# Fitting a helical minibinder to a DUF411 domain-containing protein

How does a small protein cover a surface that is oily in some places and charged in others? This site on a DUF411 domain-containing protein from unclassified Sulfuricurvum mixes leucines, isoleucines and tyrosines with acidic and small polar side chains. Burying nonpolar groups is generally favorable, but polar groups stripped of water need new partners.

Target sequence: MKKTLLLLSMLSLADAEDLKMQIYKPVTSSCPASWVSDVELTIAKPEITSLTDVKSLKSSIGIPRELYSCNTSILGDYVFEGNVPPAAIKKFMNEKPAGAIGLSLPASQNDEAVKKVYIMYGDKTYKLYGTY

Starting 70-residue minibinder: MTRRERVARLSEAEAEAEAQALVDLYLERVRAGGDPEETLLRFLEAIDAFSPKLRIRYTLRYLPRLRELQ

Modelled complex:
């Protein structure tokens, strides 16, 4: 208890098992350093794992193909497809909208000045969540 | 009967128990020397029979533990 409390003061933000953002990416790509840094500063400690076949993960989770991006991240019970702006992640995690499985910033949005973020549902439907 | 058809007939508690059993089975295959990437693909094929909620929940139980074994 007291020894655990001293260690938990270092953790301050999490339960006994630290909440981490599990980021899965193709072996041939890298996550943008600025996005990873913003995730770490404002969301959760990132853990990056390269997979040979990240597309199978996206399909299994139920991410609509038109919303695919490069990396796929999992935080708590939710998926964040692509480099979803941390502000959107925070808003989503505070709201936890009913029936939602997570958010996507599709690859098609990477070069847009105003980025469209989509909310995804378990039945593979989706709609605009916000612009960032 | 396909796994998808059988799982569709299960109660929520039964489906969760089966999804957990798949996690345990595939982690044990890796502990026994199975290739982590190959067993991940097979786990994902097996968990596809379950509802989206259960696929996400039990993939989240699987992937971090798989990482710990590597």
């Amino acid at each position: 208890m007291k020894k655990t409390l001293l260690l938990l003061s270092m953790l301050s933000l999490a339960d006994a098992e630290d909440l981490k953002m599990q980021i899965y990416k193709p072996v041939t790509s890298s996550c943008p350093a600025s996005w990873v840094s913003d995730v770490e500063l404002t969301i959760a400690k990132p853990e990056i794992t390269s997979l040979t076949d990240v597309k199978s993960l996206k399909s299994s989770i139920g991410i609509p193909r038109e919303l695919y991006s490069c990396n796929t991240s999992i935080l708590g019970d939710y998926v964040f497809e692509g480099n979803v702006p941390p502000a959107a992640i925070k808003k989503f995690m505070n709201e936890k909208p009913a029936g939602a499985i997570g958010l996507s910033l599709p690859a098609s949005q990477n070069d847009e000045a105003v980025k469209k973020v989509y909310i995804m549902y378990g039945d593979k439907t989706y709609k605009l969540y916000g612009t960032y | 009967m396909t796994r998808r058809e059988r799982v569709a007939r299960l109660s929520e508690a039964e489906a969760e128990a089966e999804a957990q059993a798949l996690v345990d089975l595939y982690l044990e295959r890796v502990r026994a020397g199975g290739d982590p990437e190959e067993t991940l693909l097979r786990f994902l094929e097996a968990i596809d029979a379950f509802s989206p909620k259960l696929r996400i929940r039990y993939t989240l139980r699987y992937l971090p533990r798989l990482r710990e074994l590597q």

All structures and outcomes here are computed, not measured in an assay. Each candidate is built on and compared with the baseline, the best design so far.

## L44V

Problem: Binder Leu44, on helix 3, rests against target Ser56, Leu57 and Ser60. Should the L44V candidate bind worse than the start?

Solution: No, predicted binding is about the same, and the baseline stays. Valine reaches only target Ser60, but the binder sits differently, which may compensate.

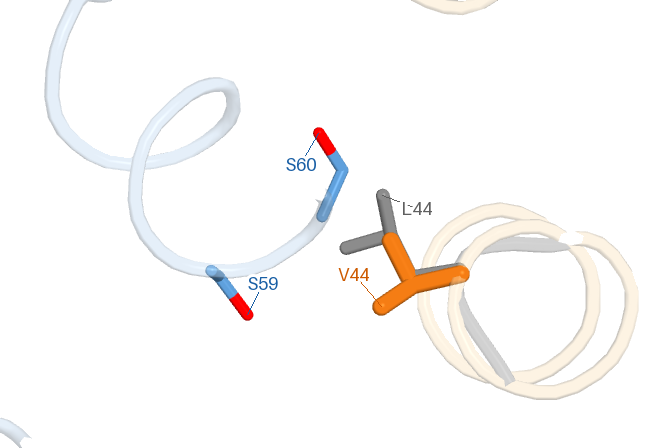
L44V near target Ser59 and Ser60, with the old binder overlaid on the new pose (old side chain gray, new orange, target residues blue). Only one of the repeated predictions is pictured each time, with dashes for its possible hydrogen bonds; the text follows the consensus of the predictions, so the two can differ.

## L60K

Problem: Binder Leu60, on helix 4, touches target Ile74. What is the impact of L60K?

Solution: Positive, by prediction, so L60K joins the baseline. Lysine keeps target Ile74 and adds Gln22. Its hydrocarbon stem probably preserves packing while its charged tip suits the polar surroundings.

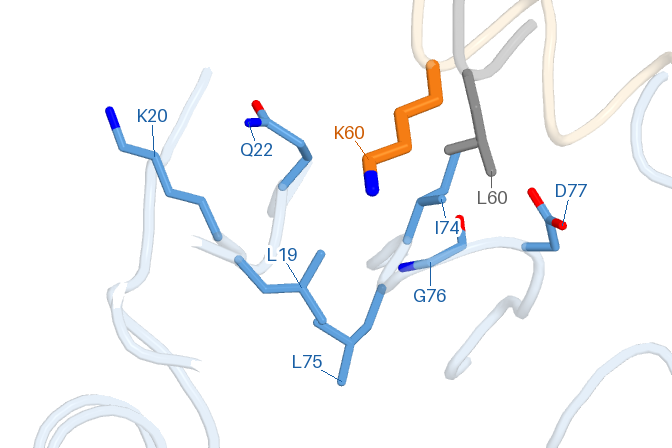
L60K near target Gln22, Ile74 and Asp77.

## I56N+K60E

Problem: On helix 4, binder Ile56 nestles among target Ile61, Asp77, Tyr78 and Ile101, while binder Lys60 meets target Gln22 and Ile74. How does I56N+K60E affect recognition?

Solution: Predicted recognition suffers greatly, and no reliable pose emerges. A polar amide among oily groups, or an acid near target Asp77, could each be responsible.

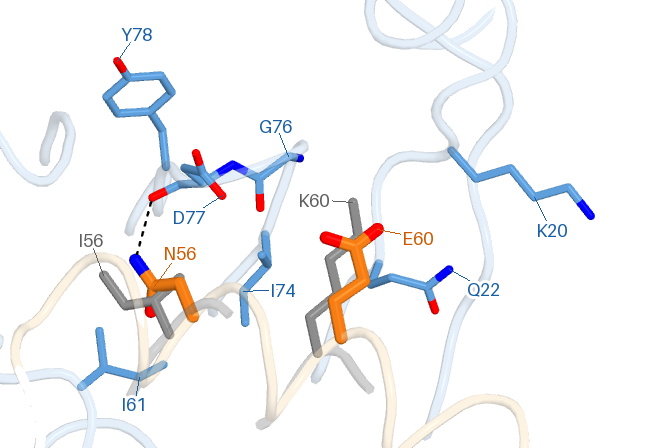
I56N+K60E near target Gln22, Ile61, Ile74 and Asp77.

## R57V+T59Y

Problem: On helix 4, binder Arg57 forms a salt bridge with target Asp77, and binder Thr59 grazes target Leu57. Is it true that R57V+T59Y would impair recognition?

Solution: True, the predicted impairment is severe, and the binder cannot be placed with confidence. Valine cannot form the salt bridge and tyrosine may crowd the interface, but their effects are not separated.

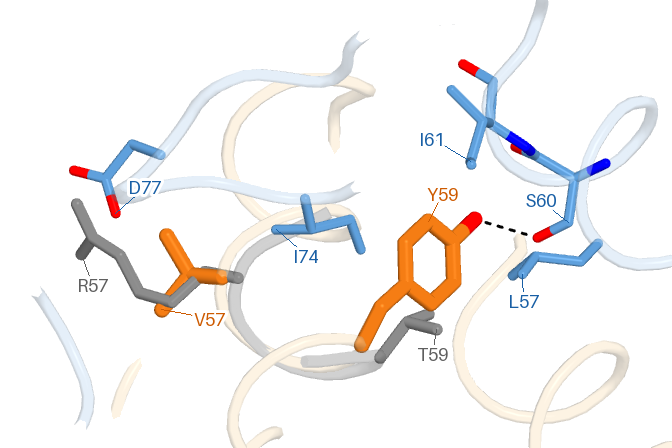
R57V+T59Y near target Leu57, Ile74 and Asp77.

## I56Y

Problem: Binder Ile56 contacts target Ile61, Asp77, Tyr78 and Ile101. Following I56Y alone, how does binding compare with the baseline?

Solution: It is predicted to be far worse. No trustworthy pose is available to inspect, but the aromatic ring is plausibly too large for this space.

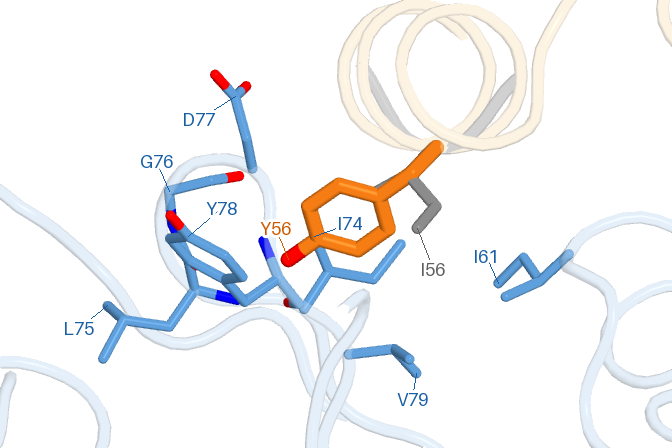
I56Y overlaid on the earlier pose, near target Ile61, Asp77 and Tyr78.

## K60I

Problem: Binder Lys60 lies against target Gln22 and Ile74. Does K60I diminish binding?

Solution: Yes, modelled binding is diminished. Isoleucine retains only target Ile74, and binder Arg67 loses its hydrogen bond to target Thr49. As with leucine, a purely oily side chain seems to satisfy only part of this neighborhood.

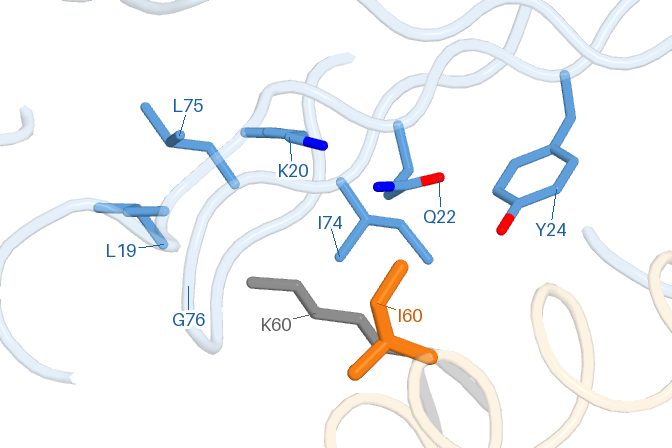
K60I near target Gln22, Tyr24 and Ile74.

## P52H+I56Y

Problem: Binder Pro52, on helix 4, touches target Gly122, and binder Ile56 occupies the patch around target Ile61. Should P52H+I56Y bind worse than the baseline?

Solution: Yes, far worse in the prediction, with no dependable pose. I56Y alone already does great harm, so we learn little about histidine.

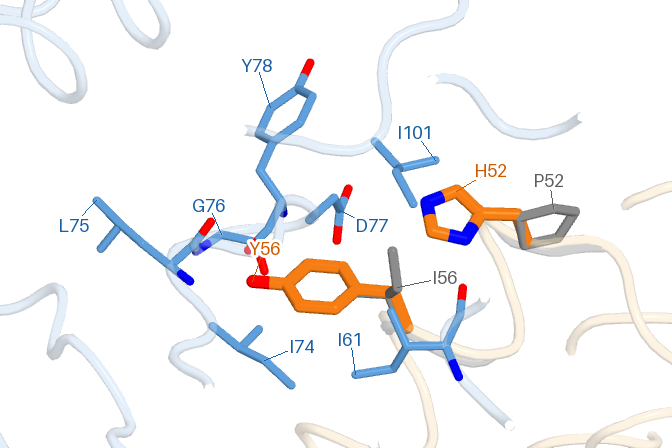
P52H+I56Y overlaid on the earlier pose, near target Ile61, Tyr78 and Ile101.

## L40V+K60M

Problem: Binder Leu40, on helix 3, brushes target Leu51, and binder Lys60 contacts target Gln22 and Ile74. How would you describe the impact of L40V+K60M?

Solution: Negative, as computed. The binder shifts, with valine against target Leu51 and methionine against target Ile61 and Ile74. Binder Pro52, Ile56 and Arg67 lose interactions with target Gly122, Ile101 and Thr49, respectively. Removing lysine's charge may contribute, though neither mutation is isolated.

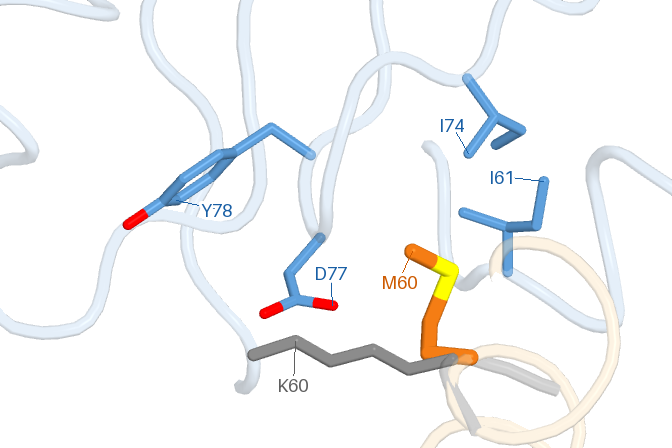
K60M near target Ile61 and Ile74, with the old binder overlaid on the new pose.

## R55S

Problem: Binder Arg55, on helix 4, hydrogen-bonds to the backbone of target Ser60. What does R55S do to recognition?

Solution: Predicted recognition suffers. Serine keeps a bond to that backbone, but binder Leu44 loses target Ser56, Leu57 and Ser60, while binder Glu37 gains contacts from target Leu51 to Asp53. The shorter residue may change how helix 3 settles.

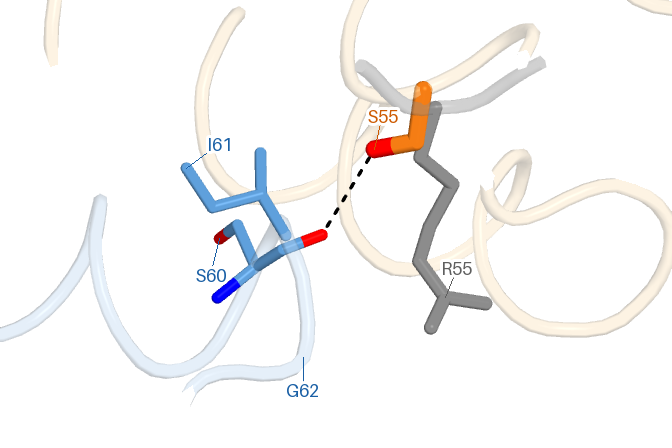
R55S near target Ser60, Ile61 and Gly62.

## E37N+A49P

Problem: Binder Glu37, on helix 3, touches and hydrogen-bonds to target Thr52. Binder Ala49, in a loop, has no lasting target contact. E37N+A49P would impair recognition: true?

Solution: Not true; predicted recognition improves greatly, and both mutations join the baseline. Asparagine keeps the hydrogen bond, proline makes no stable contact, and binder Arg67 loses its bond to target Thr49. These contacts do not explain the gain. Removing a charge near target Asp53 or stiffening the loop might.

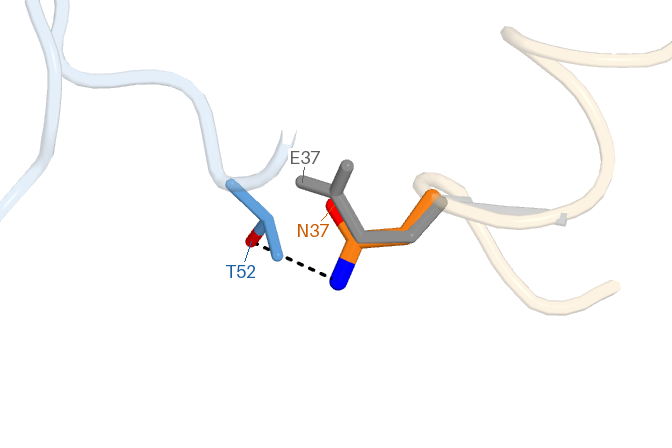
E37N beside target Thr52.

## L41N+R57H

Problem: Binder Leu41, on helix 3, skims target Asp53 and Ser56, while binder Arg57 pairs with target Asp77. How does L41N+R57H compare with the baseline?

Solution: It is expected to bind far worse. Asparagine's contacts remain slight. Histidine touches and hydrogen-bonds to target Asp77, whose salt bridge passes to binder Lys60, and binder Ile56 loses target Tyr78. Losing arginine's charge may matter, as may asparagine's poor fit in helices.

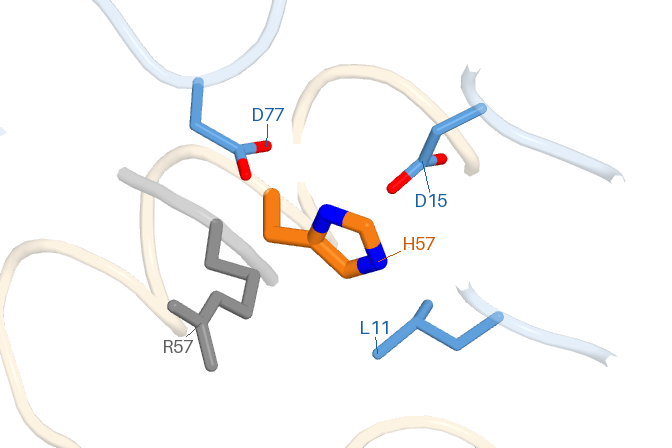
R57H near target Leu11, Asp15 and Asp77.

## L40D+R67K

Problem: Binder Leu40 lightly touches target Leu51. Binder Arg67, on helix 4, lies across target Glu47 and Thr49, forming a salt bridge with the former. Is binding diminished by L40D+R67K?

Solution: Yes, predicted binding falls sharply. Aspartate holds no steady contact, and lysine keeps target Thr49 but loses Glu47, perhaps through shorter reach. Either mutation could be costly.

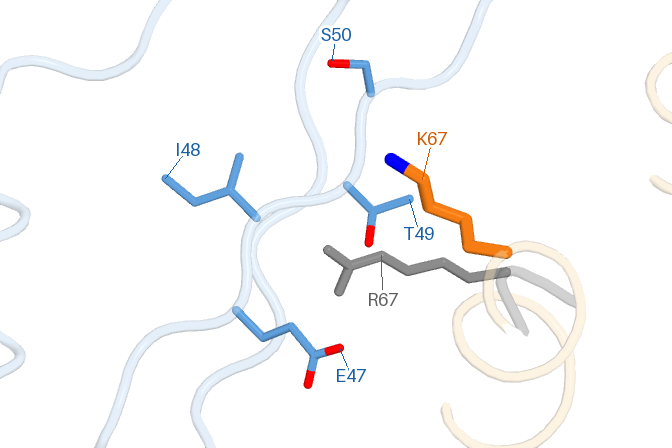
R67K near target Glu47 and Thr49.

## L44V+P52A

Problem: Binder Leu44 covers target Ser56, Leu57 and Ser60, and binder Pro52 meets target Gly122. Should L44V+P52A bind worse?

Solution: Yes, it is predicted to bind far worse, with no convincing pose. L44V was neutral earlier, which casts suspicion on P52A, but the baseline has changed and the mutations may act together.

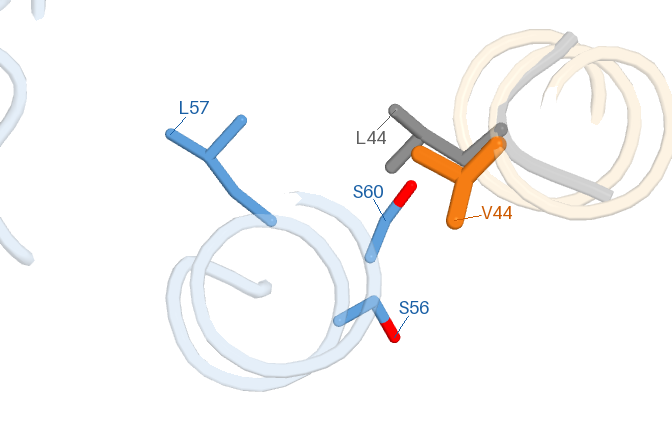
L44V near target Ser56, Leu57 and Ser60.

## R67H

Problem: Binder Arg67 pairs with target Glu47 and touches target Thr49. What impact does R67H have?

Solution: A negative one, as modelled. Histidine, like lysine, keeps target Thr49 and loses Glu47. Binder Lys60 also loses a hydrogen bond to the backbone of target Glu17. The salt bridge probably needs both arginine's charge and its length.

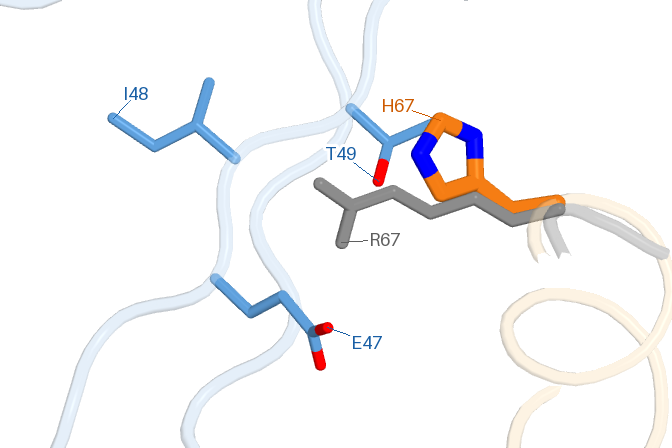
R67H near target Glu47, Ile48 and Thr49.

## Y58A

Problem: Binder Tyr58, on helix 4, makes no persistent target contact. How does Y58A affect recognition?

Solution: Predicted recognition improves, and Y58A joins the baseline. Alanine makes no steady contact either, but its neighbors adjust. Binder Thr59 gains target Ile74, while binder Lys60 trades target Glu17 for a backbone hydrogen bond to target Gly76 and a salt bridge with target Asp77. Binder Ile56 loses target Tyr78. Removing the ring may let the helix seat better.

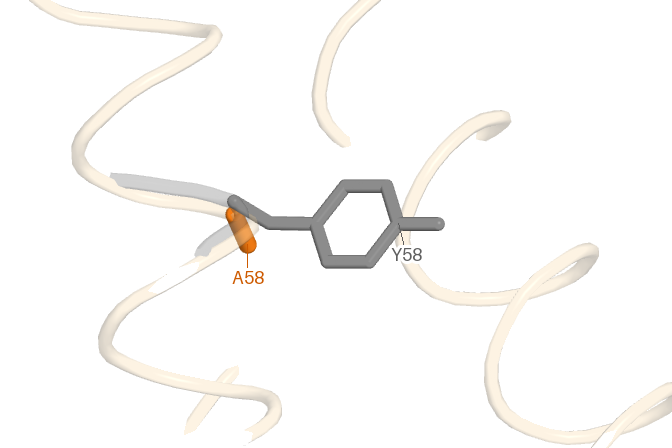
Y58A, with no target residue close enough to draw.

## G34A

Problem: Binder Gly34 sits in a loop without lasting target contact. Is it true that G34A would impair recognition?

Solution: Not true; computed recognition stays steady, and the baseline keeps glycine. Alanine gains no contact, and the loop apparently tolerates a methyl group.

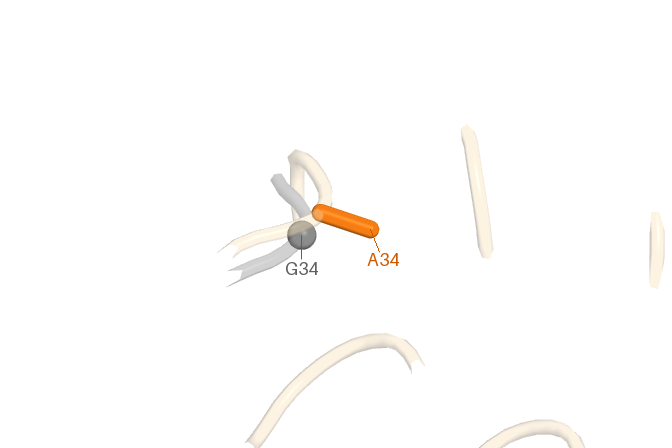
G34A, with no target residue near enough to show.

## L41R

Problem: Binder Leu41 now rests on target Asp53. Following L41R, how does binding compare?

Solution: It is predicted to be comparable, so leucine stays. Despite its opposite charge, arginine finds no steady contact with target Asp53, suggesting that the original contact contributes little.

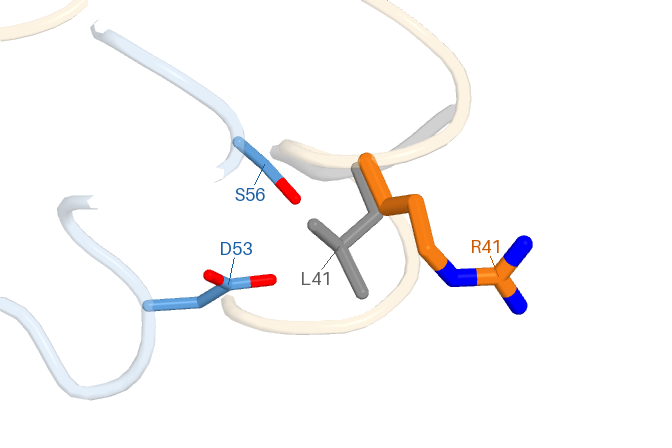
L41R near target Asp53 and Ser56.

## P64H

Problem: Binder Pro64, on helix 4, touches target Gln22. Is binding diminished by P64H?

Solution: No, predicted binding is about the same, and the baseline stands. Histidine touches target Glu17 and hydrogen-bonds to target Glu47, and binder Arg61 gains a salt bridge with target Glu17. Packing lost at binder Leu41, Leu44 and Thr59 may offset such gains.

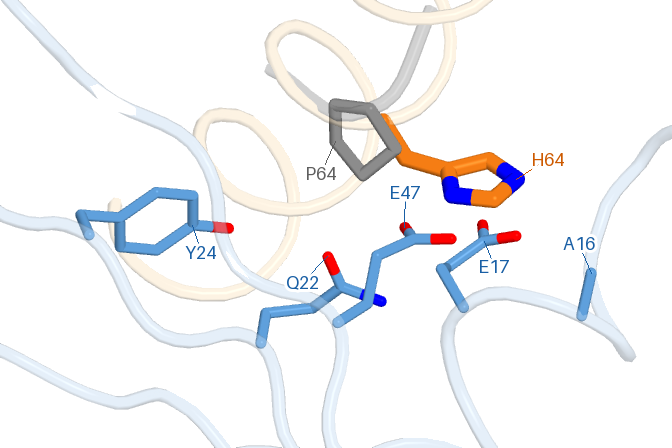
P64H near target Glu17, Gln22 and Glu47.

## I56L

Problem: Binder Ile56 now contacts target Ile61, Asp77 and Ile101. Should I56L, a swap between isomers, bind worse?

Solution: Yes, far worse by prediction. Leucine keeps target Ile61 and Asp77 and adds Ile74 and Tyr78, but loses Ile101. Binder Thr59 also loses target Ile74. Because size is unchanged, the position of the branch probably matters.

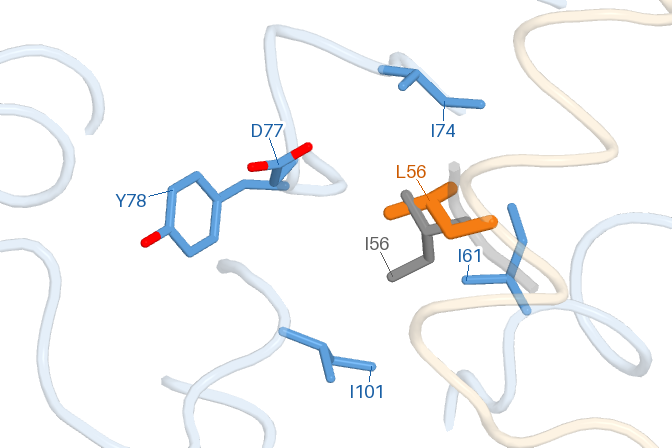
I56L near target Ile61, Ile74, Tyr78 and Ile101.

## What this target wants

The best design overall is L60K+E37N+A49P+Y58A. It is predicted to bind far better than the start, through a confidently modelled interface.

Final sequence: MTRRERVARLSEAEAEAEAQALVDLYLERVRAGGDPNETLLRFLEAIDPFSPKLRIRATKRYLPRLRELQ

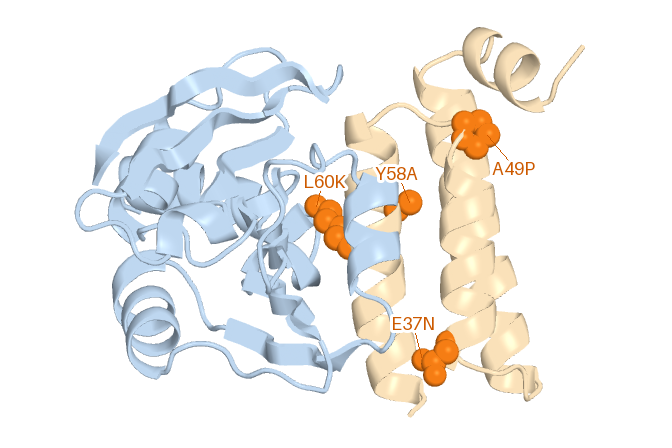
The final complex, with the target pale blue, the binder pale orange and side chains that differ from the start as orange spheres.

The predictions favor a closely fitted nonpolar center on helix 4. Binder Ile56 meets target Ile61 and Ile101, binder Thr59 meets target Ile74, and binder Leu63, never varied, covers target Tyr24, Leu51 and Leu57. Every replacement tried at position 56 fares far worse.

Around that center, they favor long, positive side chains. Binder Arg57 pairs with target Asp77, binder Lys60 with target Asp18 and Asp77, and binder Arg67 with target Glu47, while binder Arg55 reaches the backbone of target Ser60.

Helix 3 adds packing through binder Leu40 and Leu44. The predictions also favor Asn37 together with Pro49 in the binder, and alanine over tyrosine at 58. They argue against reshaping binder Ile56, shortening the interface arginines or making position 60 purely oily. Replacing binder Leu40 or Pro52 looks risky too, though that evidence comes only from paired mutations.